The target was terminal repeat-encoded protein, or possibly one domain of it: MIKERITNILKRMTFEYFKVTEIDNNLPDMVEAEITNMITKQKHYIYFPYDMLERWYSYQNLKYNLVKEYILNNISEDYYSLKEDVWSNK

The site spanned helices, a strand surface and nearby loops, and was addressed by this starting nanobody: QVQLVESGGGLVQAGGSLRLSCAASGRTHYILIYGWFRQAPGKEREFVAAIKKKRGTTYYADSVKGRFTISRDNAKNTVYLQMNSLKPEDTAVYYCAARVNYLNVYDEEDYYYWGQGTQVTVSS

Predicted complex (target, then binder):
């Protein structure tokens, strides 16, 4: 249920300069979203732990704008990604 | 997927020092922030310190500012808490914690991986 809710929100999410290019909801304890900067082609990996999503849902509904602000906040902090496999991170 | 193991706790006299270590293993690239929390007998668990893994920005509870220093060694996937000028009030189980997002560092509910804890006892 919470997995399906976050997946559906991510599928419809839009940004001015970013795009959700991949969603991995097969991880055991979280959903991973790949967000691509459509100008630089840099990729960001944003994590949605199920425990966090359930807590958000219990305090307030899981809303589009809450998810969007979480994504944008985490992108701004992810300036120096240490993940391999993204050639734009070198 | 991430395991955290604390070490370095023990018994120390007031005014003394201890250095806690927390070794992270597993998929440590998920980790964005390390934190230390503590729980004294009969009290709620409380925030002690946090450090951003990538940038190294540090945060401290007011009760430990100037006495405790958090640091990390990313090559070893290890975070440290240097505790100086220890007081009996610092007696607690100290927990290492880690999170995969950049939210408010003070809220223990946002830390998703936890160690088993290490006892620190400060005698007067």
């Amino acid at each position: 249920m919470i997995k399906e809710r976050i997946t559906n929100i991510l599928k419809r999410m839009t940004f001015e300069y970013f795009k959700v290019t991949e969603i991995d909801n097969n991880l055991p304890d979280m959903v991973e979203a790949e967000i691509t900067n459509m100008i630089t082609k840099q990729k960001h990996y944003i994590y949605f732990p199920y425990d966090m999503l359930e807590r958000w849902y219990s305090y307030q509904n899981l809303k589009y704008n809450l998810v969007k602000e979480y994504i944008l906040n985490n992108i701004s902090e992810d300036y120096y990604s240490l993940k391999e496999d993204v050639w734009s991170n070198k | 997927q991430v395991q955290l193991v604390e070490s370095g706790g023990g018994l120390v006299q007031a005014g003394g020092s201890l250095r806690l270590s927390c070794a992270a293993s597993g998929r440590t690239h998920y980790i964005l922030i390390y934190g230390w929390f503590r729980q004294a007998p009969g009290k709620e668990r409380e925030f002690v310190a946090a450090i951003k893994k990538k940038r190294g920005t540090t945060y401290y509870a007011d009760s430990v500012k100037g006495r405790f220093t958090i640091s990390r060694d990313n090559a070893k996937n290890t975070v440290y808490l240097q505790m100086n000028s220890l007081k009996p009030e610092d007696t607690a189980v100290y927990y290492c914690a880690a999170r995969v997002n950049y939210l408010n560092v003070y809220d223990e509910e946002d830390y998703y991986y936890w160690g088993q804890g290490t006892q620190v006892t400060v005698s007067s």

On the target, M30, Y47, P49 and Y70 offered nonpolar surface, E77 and D78 formed an acidic patch, and R55 supplied a positive charge. Numbering is sequential along each chain, not an antibody scheme, and all substitutions are in the binder. Every structure and outcome here was computed, and none was tested experimentally. Each mutant was built on and compared with the baseline, the best design up to that point.

## Mutant 1: Y30R, E109R

In CDR1, Y30 lay against target M30 and Y47, while E109 in CDR3 formed a salt bridge with target R55. With both replaced, predicted association was on par with the baseline, which was kept. No reliable pose emerged to explain the tie.

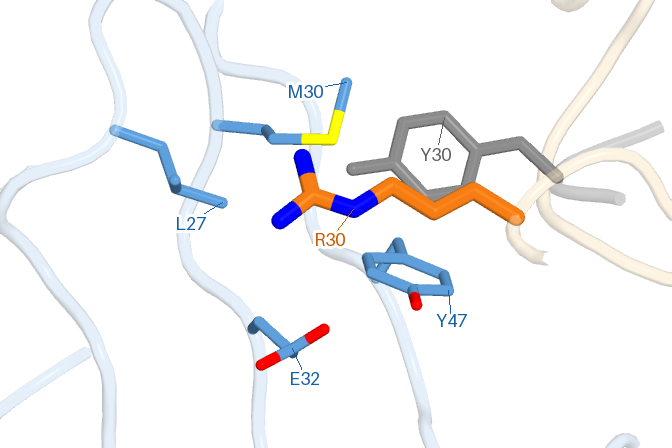
Y30R near target L27, M30, E32 and Y47, with the old side chain gray, the new one orange and target residues blue. Dashes in these pictures mark polar contacts in a single prediction; some don't hold up in repeat predictions, and the text doesn't count them.

## Mutant 2: E109R, Y113H

E109 paired with target R55, and Y113 in CDR3 hydrogen-bonded to target D29. This variant was modelled as an equivalent binder and was not adopted. R109 rested against target R55 despite their like charges, H113 only grazed target D29, and binder Q1 left target P28. The original contacts apparently contributed little.

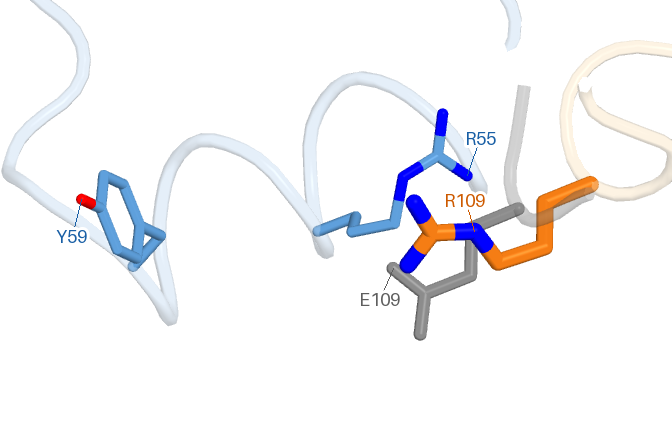
E109R beside target R55 and Y59.

## Mutant 3: Y102Q, Y112R

In CDR3, Y102 touched target N74, E77 and D78, and Y112 covered target P49. These substitutions were expected to weaken binding. The pose was uncertain, though losing either ring could have cost packing.

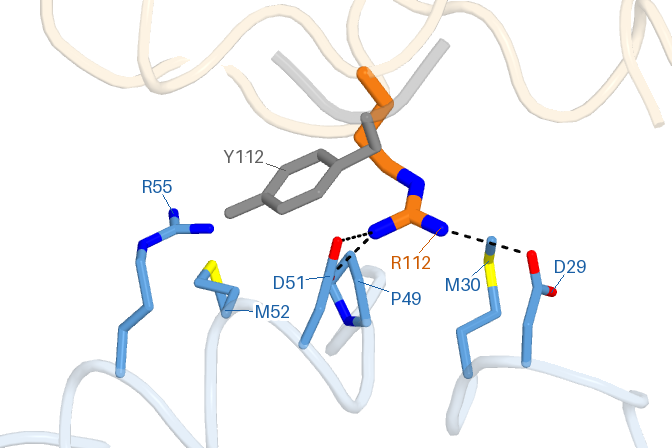
Y112R near target D29, P49 and R55.

## Mutant 4: R55H, Y112V

The binder's own R55, in CDR2, brushed target Y80, while Y112 sat on target P49. Predicted binding was higher, and this became the baseline. H55 settled against target S81, and V112 kept the proline contact. A compact hydrophobic residue seemed sufficient there, although either substitution could have supplied the gain.

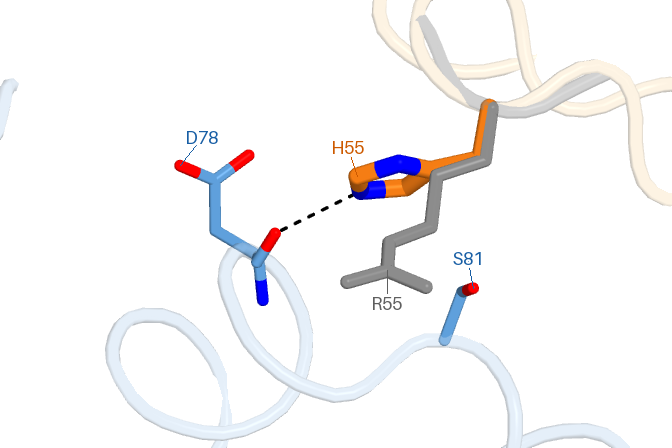
R55H near target D78 and S81, with the old binder laid onto the new pose.

## Mutant 5: Y59R, D110A, Y113F

Y59 in CDR2 had no steady partner, D110 in CDR3 paired with target R55, and Y113 now only skimmed target D29 and M30. The variant showed greatly reduced predicted binding and no dependable pose. Removing the salt bridge at 110 was a plausible cause.

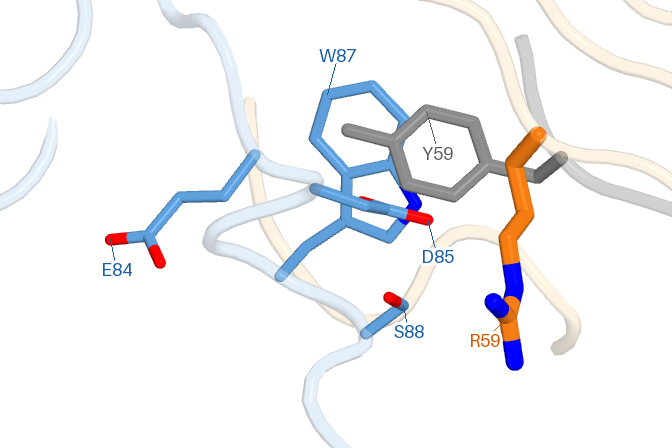
Y59R near target E84, D85 and W87.

## Mutant 6: H55S, N101D

H55 touched target S81, and N101 in CDR3 packed against and hydrogen-bonded to target Y70. The computed outcome was a loss of binding. Both contacts survived, S55 also reached target E84 and D85, and binder T57 bonded to target E84. The contacts therefore did not explain the loss, though partly burying the charge of D101 may have been costly.

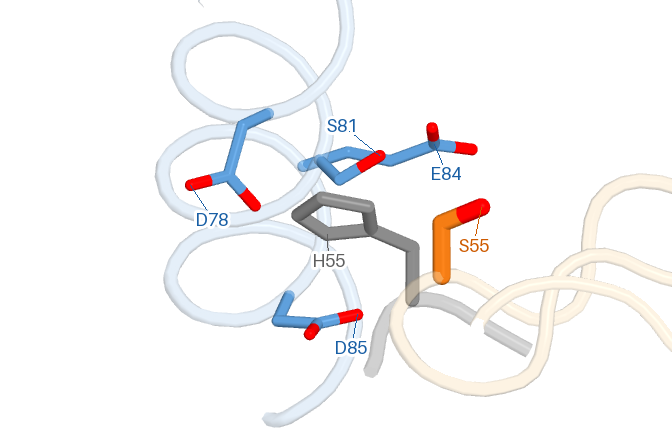
H55S among target S81, E84 and D85.

## Mutant 7: Y59F, V100T, Y113H

V100 in CDR3 nestled against target Y47 and P49, whereas Y59 and Y113 made little or no contact. Predicted association was disfavored relative to the baseline. The model could not place this binder confidently, but threonine's hydroxyl may have suited the nonpolar patch poorly.

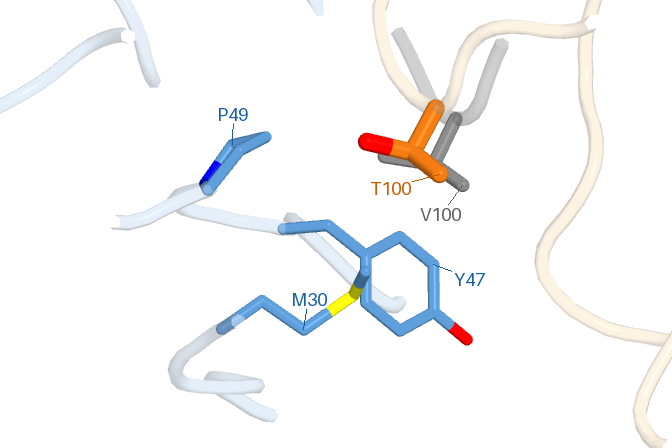
V100T near target M30, Y47 and P49.

## Mutant 8: Y59F, Y102A

Y59 lacked a steady contact. Y102 lay along target E77 and D78, hydrogen-bonding to D78 and, through its backbone, to target N74. The variant was predicted to be a much weaker binder, with no settled pose. Losing the ring and hydroxyl at 102 was the likelier cause.

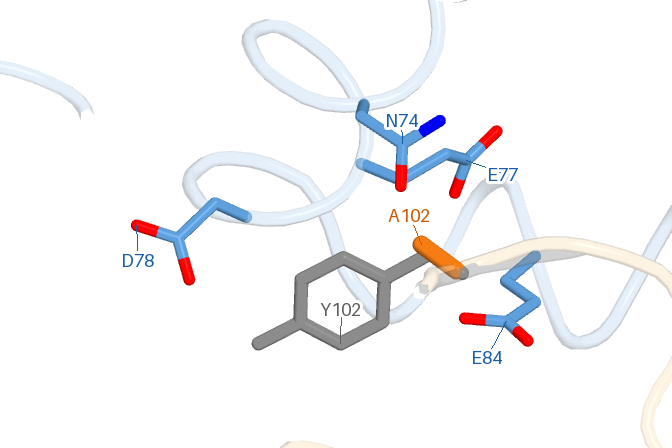
Y102A laid onto the earlier pose, near target N74, E77 and D78.

## Mutant 9: K54A, Y59R, Y113L

K54 in CDR2 formed a salt bridge with target D78, Y59 was unengaged, and Y113 grazed target D29 and M30. The combination was expected to weaken binding. The pose shifted, bringing binder R59 and V105 onto target W87, while A54 and L113 held no steady contacts. The new packing apparently could not replace the lost charge pair.

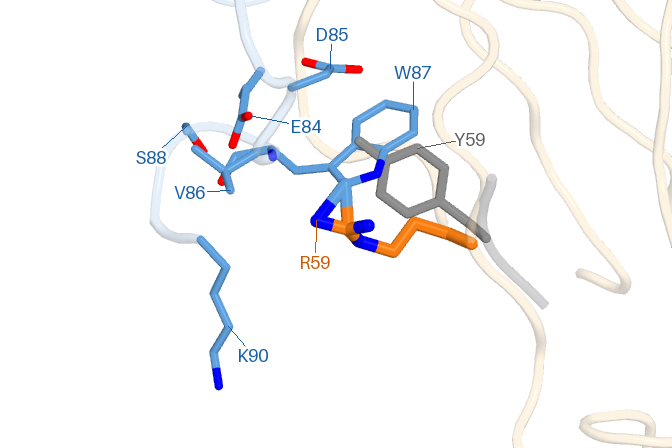
Y59R near target E84, W87 and K90.

## Mutant 10: Y59F, Y102D

Y59 had no regular partner, while Y102 lay on the target's acidic patch. Computed binding was far lower. No trustworthy pose resulted, but target E77 and D78 would probably repel an aspartate, adding to the cost of losing tyrosine.

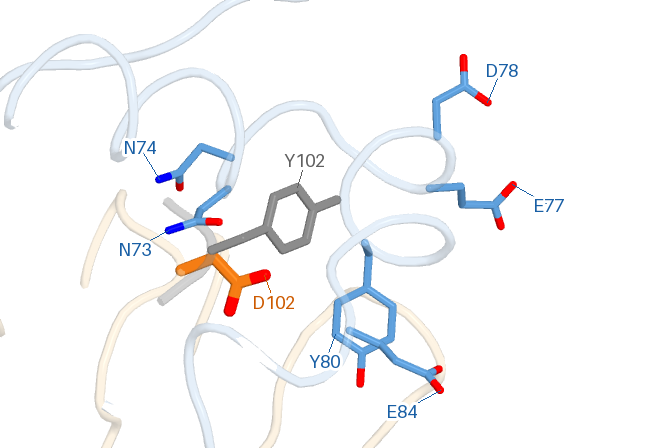
Y102D near target N74, E77 and D78.

## Mutant 11: K54S, N101D

K54 paired with target D78, and N101 bonded to target Y70. The variant showed sharply reduced binding in the model, and its pose was unresolved. Removing a positive charge and adding a negative one likely suited this acidic region badly, consistent with mutants 6 and 9.

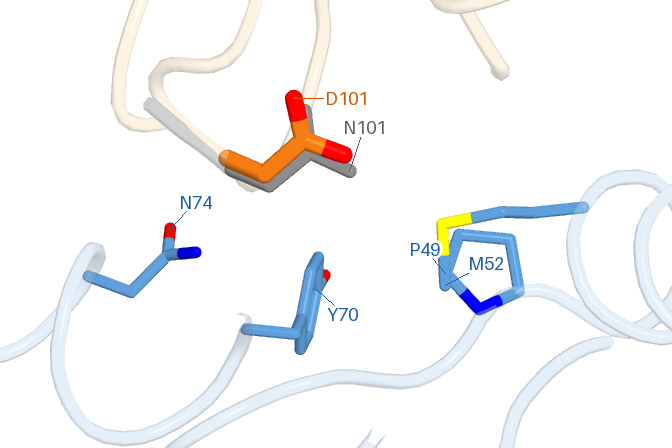
N101D laid onto the earlier pose, near target M52, Y70 and N74.

## Mutant 12: Y102P, Y113K

Y102 engaged target N74, E77 and D78, and Y113 brushed target D29 and M30. The predicted outcome was a large loss of binding, without a reliable pose. Proline lacks both the aromatic ring and a backbone NH, and may also have distorted CDR3.

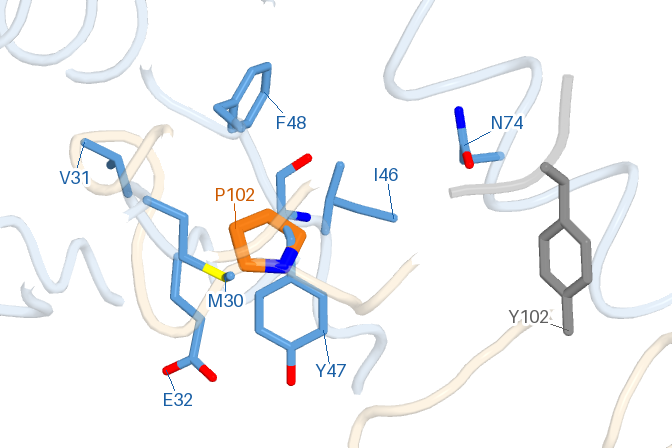
Y102P laid onto the earlier pose, with target M30, Y47 and N74.

## Mutant 13: Y30R, E109R

Y30 still lay on target M30 and Y47, and E109 still paired with target R55. Predicted association was favored over the baseline, and both substitutions were carried forward. R30 touched target Y47, while R109 kept the packing and backbone hydrogen bond to target R55 despite the like charge.

Those contacts did not explain the gain, though a more positive binder may have suited the site's acidic residues. The same pair had tied in mutant 1, so its effect seemed to depend on the substitutions from mutant 4.

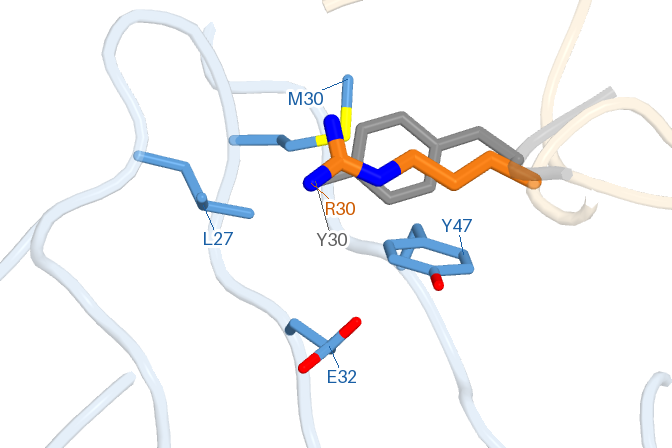
Y30R beside target M30, E32 and Y47.

## Mutant 14: R30K, V100Y, Y102R

R30 touched target Y47, V100 fitted against target M30, Y47 and P49, and Y102 covered the acidic patch. This variant was modelled as a far weaker binder, with no clear pose. Tyrosine may have crowded position 100, and a complementary charge at 102 may not have made up for the ring.

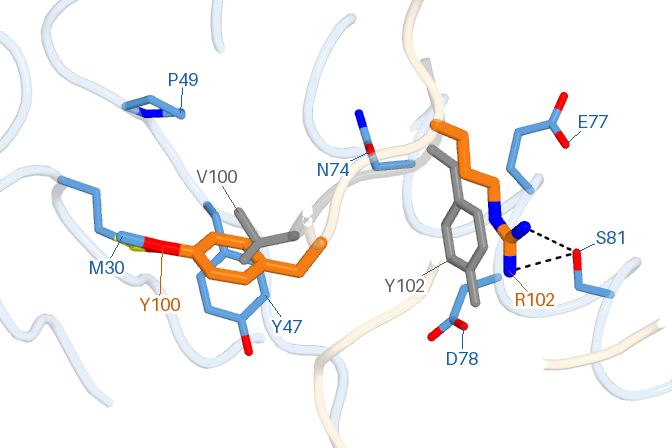
Y102R and V100Y with target Y47, P49, E77 and D78.

## Mutant 15: N101D, Y102F

N101 hydrogen-bonded to target Y70, and Y102 to target D78. The pair was expected to weaken binding severely, and the pose was uncertain. Phenylalanine's missing hydroxyl may have mattered, but N101D had appeared in two earlier losses and could share the blame.

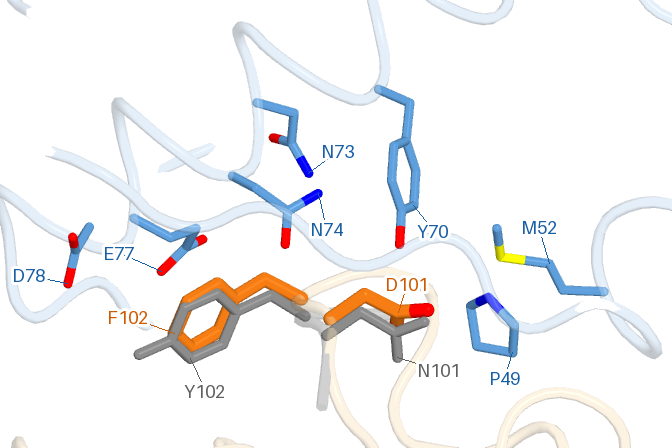
Y102F and N101D with target Y70, N74 and D78.

## Mutant 16: R30Y, V100I

R30 leaned on target Y47, and V100 on target M30, Y47 and P49. Predicted binding was much lower. Both new residues kept those partners, but the pose moved. Isoleucine's extra carbon may have disturbed a snug fit, or restoring Y30 may have undone an earlier benefit.

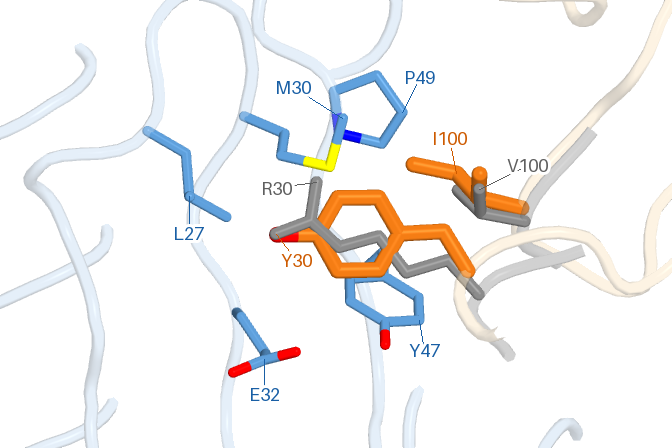
V100I and R30Y near target M30, Y47 and P49.

## Mutant 17: Y59F, D110E, Y113H

Y59 had no steady contact, D110 paired with target R55, and Y113 skimmed target D29 and M30. The variant showed improved predicted binding and became the baseline. E110 kept the salt bridge, F59 grazed target K83 and E84, H113 remained peripheral, and binder R30 gained contact with target M30. Glutamate's longer reach may have helped, although its effect was not isolated.

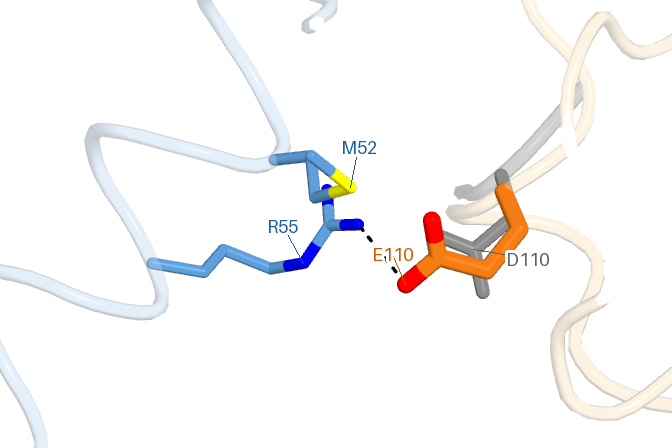
D110E beside target M52 and R55.

## Mutant 18: L32K, R99A

Neither L32 in CDR1 nor R99 in CDR3 touched the target consistently. The computed outcome was a gain in binding, and both substitutions were kept. K32 formed a salt bridge with target D78, lay against target Y47 and hydrogen-bonded to the backbone of target Y45. A99 stayed unengaged, while Y102 lost its backbone bond to target N74 and R109 its packing against target R55. Lysine's new contacts probably outweighed those losses, though R99A may have made room for it.

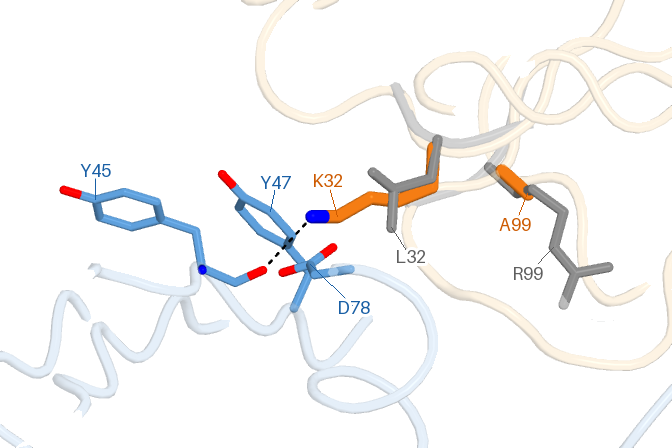
L32K and R99A with target Y45, Y47 and D78.

## What the predictions favored

Mutant 18 was the best design overall, with a confidently modelled interface and far better predicted binding than the start. It carried Y30R, L32K, R55H, Y59F, R99A, E109R, D110E, Y112V and Y113H.

Its sequence was: QVQLVESGGGLVQAGGSLRLSCAASGRTHRIKIYGWFRQAPGKEREFVAAIKKKHGTTFYADSVKGRFTISRDNAKNTVYLQMNSLKPEDTAVYYCAAAVNYLNVYDEREYVHWGQGTQVTVSS

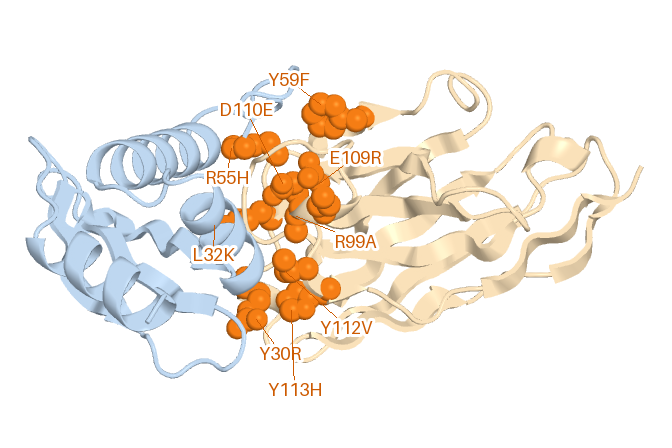
The final complex, with the target pale blue, the binder pale orange and side chains that differ from the start as orange spheres.

Around target E77 and D78, the predictions favored positive charges and hydrogen-bond donors: binder K32, K52, K54 and H55, together with Y102. On the target's nonpolar surface they favored compact side chains, with V100 and V112 meeting target P49, and neutral N101 and L103 against target Y70. Charge pairs completed the interface, joining binder R30 to target D29 and binder E110 to target R55. Binder positions 59, 109 and 113 appeared more forgiving.

The predictions argued against replacing binder Y102, making V100 larger or polar, putting an acid at 101, or removing the charge at 54 or 110. Each of those changes came alongside others, so the warning was firmest where it recurred most, at Y102.